User: What surface does this antibody Fv cover on its target, a T9SS type A sorting domain-containing protein from Dinghuibacter?

Target: MAPHRLYAQTSPLPNPDESEKVVKVYPVPAVTFVNFEFQKDYDKSNSLVIYNFIGKKVYETVSMPAKLTLNVSDYYRGLYIYQVRNKTGEIIDSGKFLVTK

Starting design: VH: QVQLQQPGAELVKPGASVKLSCKASGYTFTDYWMHWVKQRPGHGLEWIGEINPNTGTKNYNEKIQKKATLTADKSSSTAFMQLSSLTSEDSAVYYCARLGLNPALDVWGAGTTVTVSS VL: DILLTQSPAILSVSPGERVSFSCRASQSEYGYLHWYQQRTNGSPRLLIKYDSILNSGIPSRFSGSGSGTDFTLSINSVESEDIANYYCQQISVNFATFGSGTKLEIK

Folding the sequences together gives this model.
Amino acid sequence: MAPHRLYAQTSPLPNPDESEKVVKVYPVPAVTFVNFEFQKDYDKSNSLVIYNFIGKKVYETVSMPAKLTLNVSDYYRGLYIYQVRNKTGEIIDSGKFLVTK
Amino acid sequence: QVQLQQPGAELVKPGASVKLSCKASGYTFTDYWMHWVKQRPGHGLEWIGEINPNTGTKNYNEKIQKKATLTADKSSSTAFMQLSSLTSEDSAVYYCARLGLNPALDVWGAGTTVTVSS
Amino acid sequence: DILLTQSPAILSVSPGERVSFSCRASQSEYGYLHWYQQRTNGSPRLLIKYDSILNSGIPSRFSGSGSGTDFTLSINSVESEDIANYYCQQISVNFATFGSGTKLEIK
């Protein structure tokens, strides 16, 4: 982003549509693997849970690394929900990713 | 009991804006995406967009003229959709719907009927 | 950029008959295809998720099938309470789309 023309005179204004994404998830769609990579605020006590198309947890860890690479070659195709939580159980990031074959 | 509460009706003048509410109860509001759907009288369902109430991430239907701005208030467990520059073509029922973790729209509001009277 | 085409627009059947609703995607489906029922003056309700999974509380006379671009919702013995509009839907990472709908009428 190069917003300095709008903000050179005053404090930066918040972008009303800007997300609070902490984790980058790629590639989209995923075929063989998907990466969960912290962009900021990494804490080793963060957990990740992934739900499949019937709402079943298909992955869970209580101490995710700063970059987690998951092999999804055996996952059914479709949309998955992921949730990243801090140690007190509060969601700090969540989203969707797509597995294709 | 999981519920999404929407006001029943809104009457607005052409050119005005309206802010529609969708109050969630019976579940953790910030754990689930919220979707918004338009239905004109005698027509099918049209997807407007979605918001992640935790992160504020928004996605909108790029195939239609943007009329909506989606927001969410975590403290009141309420999702909002503001519709701007209203015309008669915006007269419709507007539903909110929760995206379940089995990711389908598994809980729907009763809808708000917006009537734009010119 | 996915278009969901439902046919026919209206189905008219007698009670107890089997009925099938067709939904065709313009491309191979990469997200979930779901089916919703909407009775007159009611909100939509989820019937079938991920092509064929019956949602909790939905009668077993409903079923879903299909693959690729062709999907079917079936009612094996239509009851009067099934008078409604039926919509297919696909949800993906950053978009969703609905089919045009099929109205079920009972003769």
């Amino acid at each position: 982003m190069a917003p300095h023309r709008l903000y050179a005179q005053t404090s930066p204004l918040p972008n009303p549509d800007e997300s609070e994404k902490v984790v980058k998830v790629y590639p989209v769609p995923a075929v063989t693997f998907v990466n969960f990579e912290f962009q900021k605020d990494y804490d080793k006590s963060n957990s990740l849970v992934i739900y499949n198309f019937i709402g079943k947890k298909v992955y869970e860890t209580v101490s995710m690394p700063a970059k987690l690479t998951l092999n999804v070659s055996d996952y059914y195709r479709g949309l998955y929900i992921y949730q990243v939580r801090n140690k007190t159980g509060e969601i700090i990031d969540s989203g969707k990713f797509l597995v294709t074959k | 009991q999981v519920q999404l509460q929407q006001p029943g009706a809104e009457l607005v003048k052409p050119g005005a804006s309206v802010k529609l509410s969708c109050k969630a109860s019976g579940y953790t509001f910030t754990d689930y995406w919220m979707h918004w759907v338009k239905q004109r009288p005698g027509h099918g369902l049209e997807w407007i967009g979605e918001i992640n109430p935790n992160t504020g991430t928004k996605n909108y239907n790029e195939k239609i003229q943007k009329k909506a701005t989606l927001t969410a208030d975590k403290s009141s467990s309420t999702a909002f959709m503001q519709l701007s520059s209203l015309t008669s073509e915006d007269s419709a029922v507007y539903y909110c719907a929760r995206l379940g973790l089995n990711p389908a729209l598994d809980v729907w509001g009763a809808g708000t009927t917006v009537t734009v009277s010119s | 950029d996915i278009l969901l085409t439902q046919s026919p627009a209206i189905l008219s059947v007698s009670p107890g008959e089997r009925v099938s609703f067709s939904c065709r995607a313009s491309q191979s489906e990469y997200g979930y295809l779901h089916w919703y029922q909407q009775r007159t003056n009611g909100s939509p309700r989820l019937l079938i998720k991920y092509d064929s999974i019956l949602n909790s509380g939905i009668p077993s006379r409903f079923s879903g099938s299909g693959s690729g671009t062709d999907f079917t919702l079936s009612i094996n013995s239509v009851e009067s309470e099934d008078i409604a509009n039926y919509y297919c839907q696909q949800i993906s990472v950053n978009f969703a789309t609905f089919g045009s709908g099929t109205k079920l009428e009972i003769k």

Reply: It covers several strands and their adjoining loops. The target's Phe53, Leu79 and Ile81 form a hydrophobic patch, while its stretch from Ile91 to Leu98 offers hydrogen bonds and a positive charge at Lys96. Numbering is sequential along each chain. All structures and outcomes here are computed, not measured.

User: Say whether heavy-chain E50G, L99I and G100N together raise binding.

Reply: They don't; predicted binding falls sharply, and no reliable pose emerges. Glu50 forms a salt bridge with target Lys96, which glycine cannot keep. Leu99 and Gly100 lie against target Ile81, so crowding may contribute too.

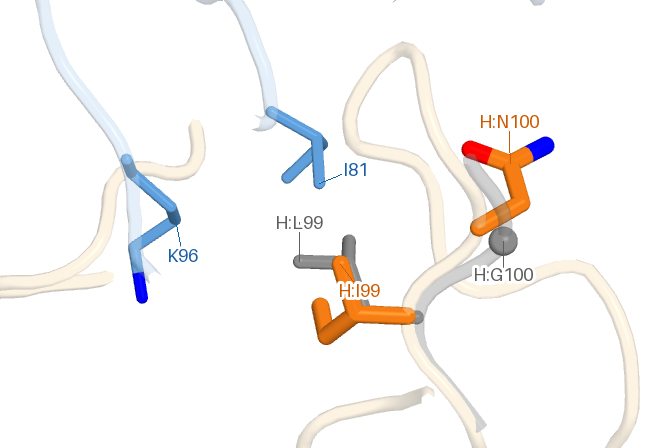
Heavy-chain L99I and G100N are overlaid on the earlier pose near target Ile81 and Lys96, with old side chains gray, new ones orange and target residues blue. Only one of the repeated predictions is pictured each time, with dashes for its possible hydrogen bonds; a bond that most other predictions lack is treated as absent in the text.

User: Should heavy-chain T57S with light-chain Y32V go into affinity maturation?

Reply: Yes; the pair is predicted to boost binding and becomes the running best. Light-chain Tyr32 rests on target Phe53 and Gly78, whereas valine meets Gly78 and Leu79, perhaps fitting the patch more snugly. Heavy-chain Ser57 only grazes the target, but the replacements share the credit.

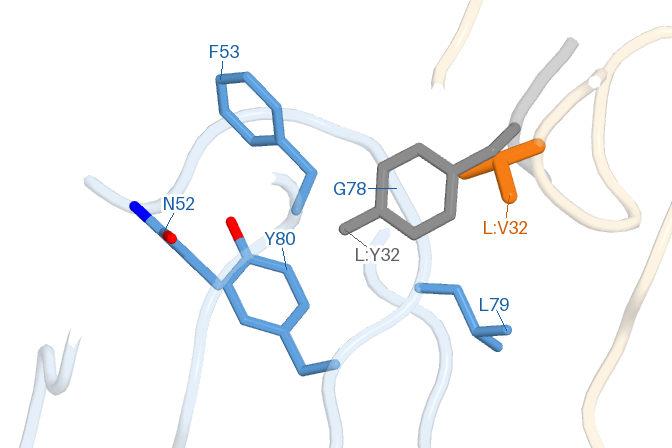
Light-chain Y32V is shown near target Phe53, Gly78 and Leu79.

User: Are heavy-chain S57A and P103R with light-chain I53L harmful or helpful?

Reply: Very harmful in the prediction, which finds no dependable pose. Heavy-chain Pro103 nestles against target Leu79 and Ile81, an awkward spot for a long, charged arginine. That is my main suspect, though light-chain Ile53 also contacts target Phe53.

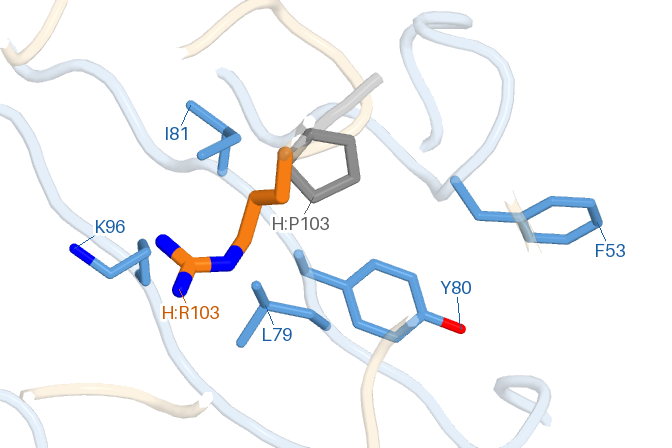
Heavy-chain P103R is overlaid on the earlier pose near target Leu79 and Ile81.

User: I need something at least as good as the running best. Does light-chain Y50N with S92E clear that bar?

Reply: No, its predicted binding falls short. Asn50 still meets target Phe53 but loses tyrosine's hydrogen bond to the target's Arg77 backbone. Glu92 also brings a charge near target Leu79, so either could be responsible.

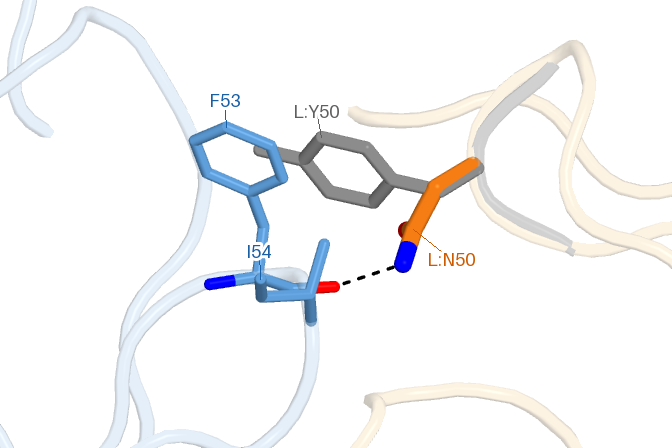
Light-chain Y50N is shown near target Phe53 and Ile54, with the old binder overlaid on the new pose.

User: Up, down or flat: how do heavy-chain T55K and K58Q affect binding?

Reply: Flat, as modelled, so neither is kept. Lys55 gives up threonine's packing on target Asp93 and merely brushes target Glu20, Val22 and Ile92, forming no salt bridge. Heavy-chain position 58 stays peripheral.

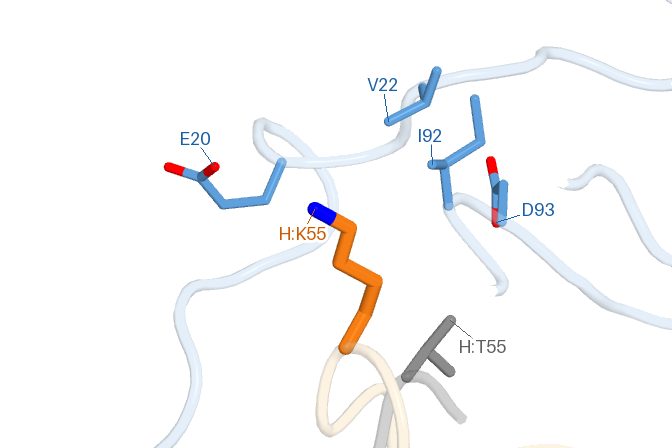
Heavy-chain T55K is shown near target Glu20, Val22 and Asp93.

User: Say whether heavy-chain N102S raises binding.

Reply: It does in the prediction, and it joins the running best. Both side chains make only light contact around target Phe53 and Gly55. The smaller serine may sit more easily against that loop, but the contacts don't clearly explain the gain.

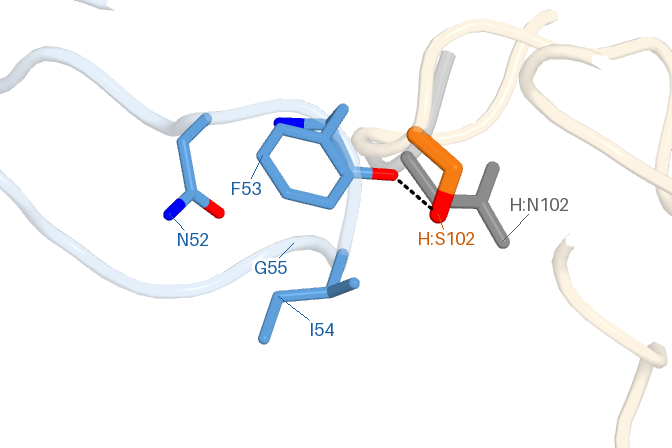
Heavy-chain N102S is shown beside the target loop from Asn52 to Gly55.

User: Should heavy-chain D31E and L99K go into affinity maturation?

Reply: No; they are predicted to undermine binding severely, leaving the pose uncertain. In the running best, Asp31 lies against target Ile91 and Leu99 against target Lys96. Lysine would put like charges together, plausibly a bigger disturbance than lengthening the acid.

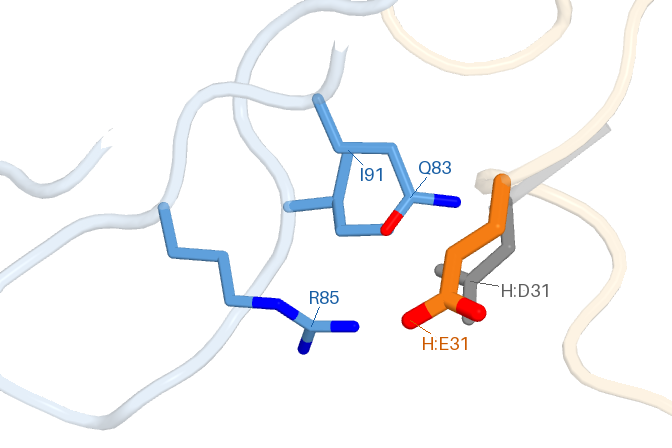
Heavy-chain D31E is overlaid on the earlier pose near target Gln83, Arg85 and Ile91.

User: Are light-chain Y30R and S92T harmful or helpful?

Reply: Very harmful, according to the prediction. Before and after, both positions skim target Leu98, and position 92 also skims target Leu79 and Lys96. These nearly unchanged contacts don't explain the drop.

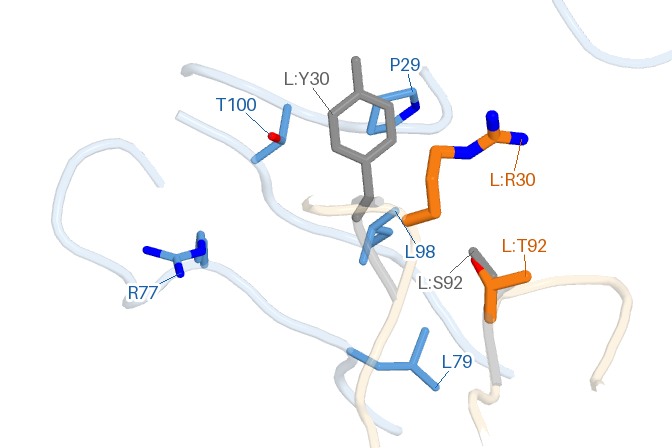
Light-chain S92T and Y30R are shown near target Arg77, Leu79 and Leu98.

User: Do heavy-chain N54Y and L101G with light-chain I91Y at least match the running best?

Reply: No, predicted binding falls far short, with no trustworthy pose. Heavy-chain Asn54 hydrogen-bonds to the target's Ile91 backbone, and heavy-chain Leu101 leans on target Tyr51. The replacements threaten both contacts while adding bulk near target Leu79, so the cause is unresolved.

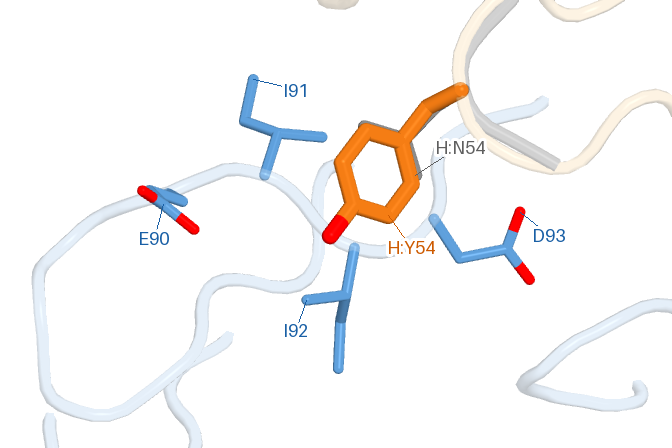
Heavy-chain N54Y is overlaid on the earlier pose near target Ile91 and Ile92.

User: Up, down or flat for heavy-chain T55K and L99N with light-chain G31K?

Reply: Far down in the prediction, again without a settled pose. T55K appears in an earlier neutral design, so suspicion falls on the others. Heavy-chain Asn99 removes the leucine that lies against target Lys96, and light-chain Lys31 adds bulk and charge near target Leu98.

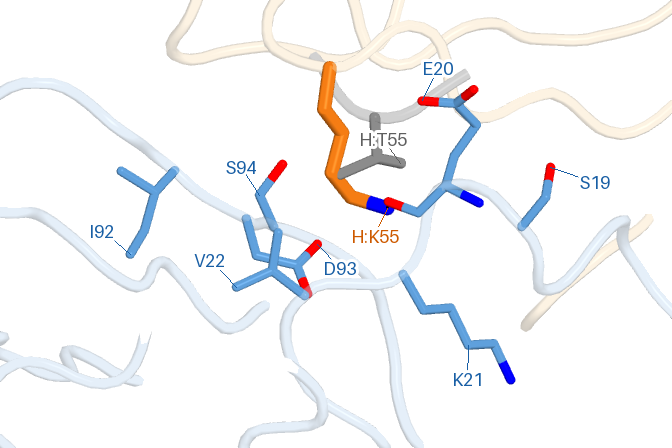
Heavy-chain T55K is shown near target Glu20, Val22 and Asp93.

User: Say whether light-chain S92Y raises binding.

Reply: It doesn't; it lowers predicted binding. The ring finds no firm packing and loses serine's slight contact with target Leu98. A new salt bridge from heavy-chain Asp31 to target Arg85 doesn't rescue it. Every design with a larger residue here fares worse, suggesting that small suits the site.

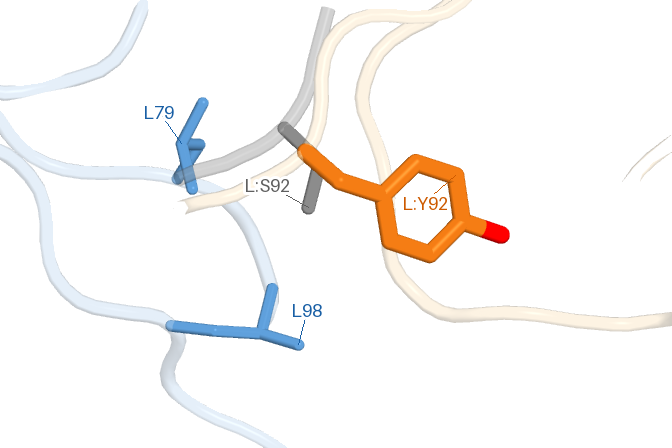
Light-chain S92Y is shown near target Leu79 and Leu98.

User: Should light-chain Y30S go into affinity maturation?

Reply: Optional; predicted binding is about unchanged, and the running best keeps tyrosine. Either residue only grazes target Leu98, so the ring seems dispensable. The earlier Y30R and S92T drop therefore probably reflects the arginine, the threonine or both.

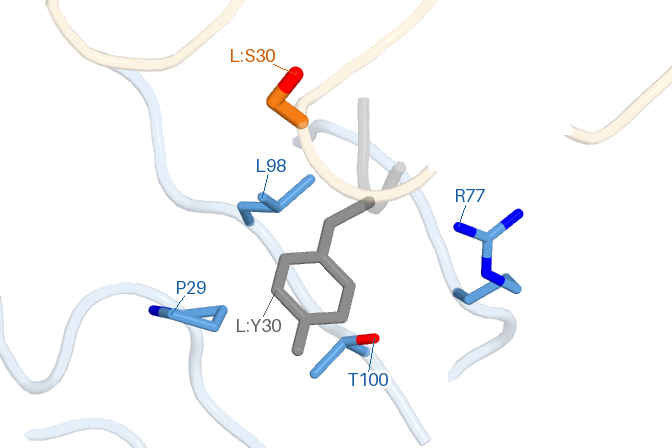
Light-chain Y30S is shown near target Pro29 and Leu98.

User: Is heavy-chain P103F harmful or helpful?

Reply: Very harmful, as modelled. Phenylalanine keeps proline's contacts with target Leu79 and Ile81 and also reaches target Phe53, Tyr80 and Lys96. However, the pose shifts, and heavy-chain Trp33 loses its hold on target Ser94 and Gly95. The ring seems too large to fit without displacing the antibody.

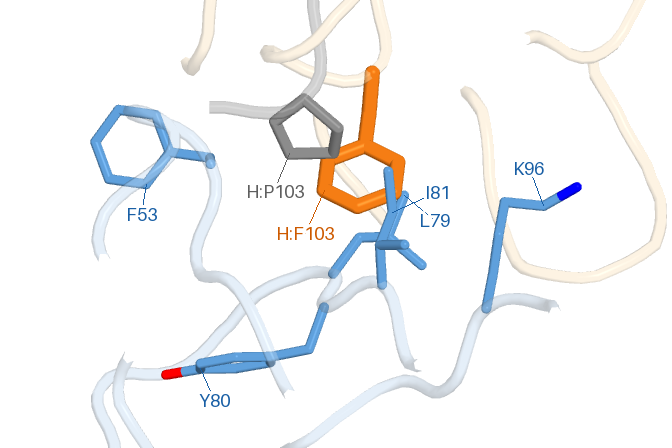
Heavy-chain P103F is shown among target Phe53, Leu79, Tyr80, Ile81 and Lys96.

User: Does heavy-chain T55N clear the bar of the running best?

Reply: Yes, it matches it in the prediction, but isn't carried forward. Asparagine trades packing on target Asp93 for hydrogen bonds to that residue and to the target's Glu20 and Ser94 backbones. Heavy-chain Trp33 and Asn52 lose hydrogen bonds to the same strand, which may cancel the benefit.

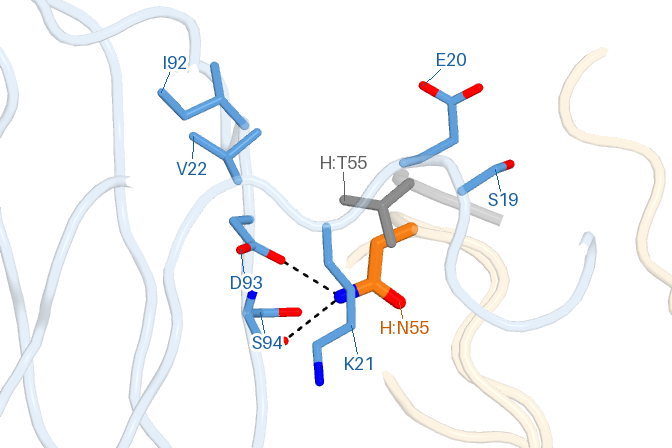
Heavy-chain T55N is shown near target Glu20, Asp93 and Ser94.

User: Up, down or flat for heavy-chain G100D and S102A?

Reply: Sharply down, as computed. Gly100 just reaches target Ile81, while aspartate makes no lasting contact, and neighboring Leu99 loses its packing on target Lys96. Ala102 still touches the target lightly. Glycine may permit a loop shape that aspartate disturbs, though neither replacement is tested alone.

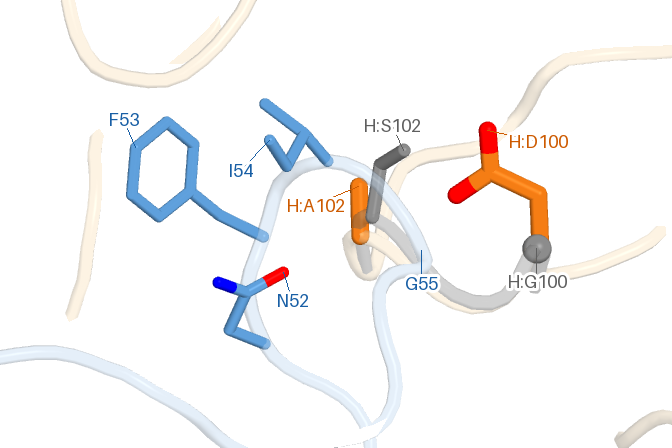
Heavy-chain S102A and G100D are shown with target Asn52, Phe53, Ile54 and Gly55.

User: Say whether heavy-chain T55P with light-chain I91L and F95Q raises binding.

Reply: It does in the prediction, and all three enter the running best. Heavy-chain Pro55 extends threonine's packing on target Asp93 to Glu20 and Val22. Light-chain Leu91 settles onto target Leu79, which isoleucine only brushes, while light-chain position 95 has no stable target contact either way. Closer packing is a plausible cause, but no replacement is isolated.

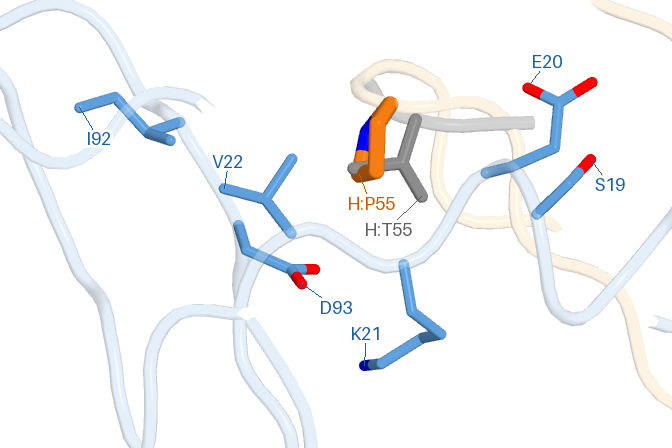
Heavy-chain T55P is shown near target Glu20, Val22 and Asp93.

User: Should heavy-chain N54Y, P55T and S102N go into affinity maturation?

Reply: No; they are expected to weaken binding greatly. Tyr54 lies on target Ile91 and Ile92 but loses asparagine's hydrogen bond to the target backbone. Thr55 gives up target Glu20 and Val22. Asn102 still meets target Ile54, yet reverses an earlier gain, so all three may contribute.

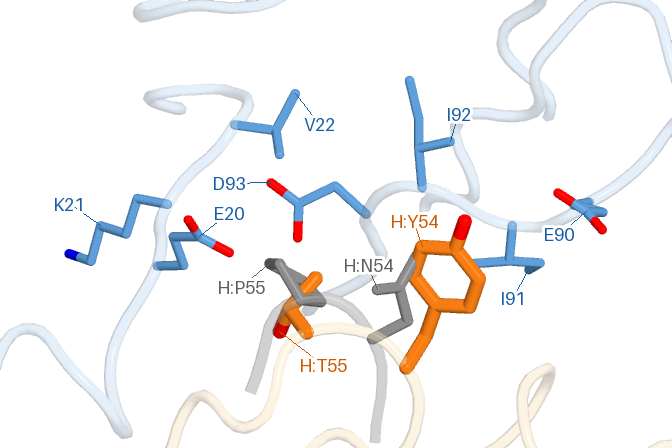
Heavy-chain P55T and N54Y are shown near target Glu20, Val22, Ile91 and Asp93.

User: Which design comes out best overall?

Reply: The one carrying heavy-chain T55P, T57S and N102S with light-chain Y32V, I91L and F95Q. Its predicted binding is far better than the starting design's, and its modelled interface is confident.

Final design: VH: QVQLQQPGAELVKPGASVKLSCKASGYTFTDYWMHWVKQRPGHGLEWIGEINPNPGSKNYNEKIQKKATLTADKSSSTAFMQLSSLTSEDSAVYYCARLGLSPALDVWGAGTTVTVSS VL: DILLTQSPAILSVSPGERVSFSCRASQSEYGVLHWYQQRTNGSPRLLIKYDSILNSGIPSRFSGSGSGTDFTLSINSVESEDIANYYCQQLSVNQATFGSGTKLEIK

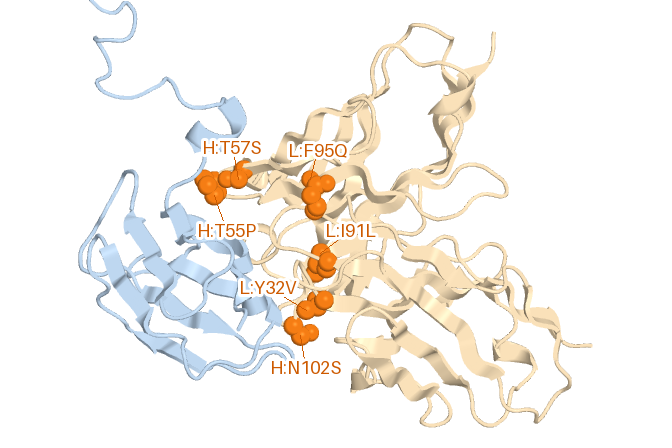
The whole final complex shows the target in pale blue, the binder in pale orange and side chains that differ from the start as orange spheres.

User: What does this target want from a binder?

Reply: The predictions favor compact nonpolar residues on the patch around target Leu79 and Ile81: heavy-chain Pro103 and light-chain Val32 and Leu91. Around it, light-chain Tyr50 and Ile53 cover target Phe53, heavy-chain Leu101 covers target Tyr51, and light-chain Val93 covers target Val28 and Phe97.

Along the target's Ile91 to Lys96 stretch, they favor keeping hydrogen bonds from heavy-chain Trp33, Asn52 and Asn54, with heavy-chain Glu50 supplying an acid and Leu99 a nonpolar neighbor for Lys96. Heavy-chain Asp31 pairs with target Arg85. Proline at heavy-chain 55 belongs to the best design, though that position seems tolerant, and light-chain 30 needs no ring.

They favor staying small at heavy-chain 100 and 102 and light-chain 92, and avoiding bulk at heavy-chain 103. Tyrosine at heavy-chain 54 and polar residues at heavy-chain 99 also look risky, although that evidence comes only from combined replacements.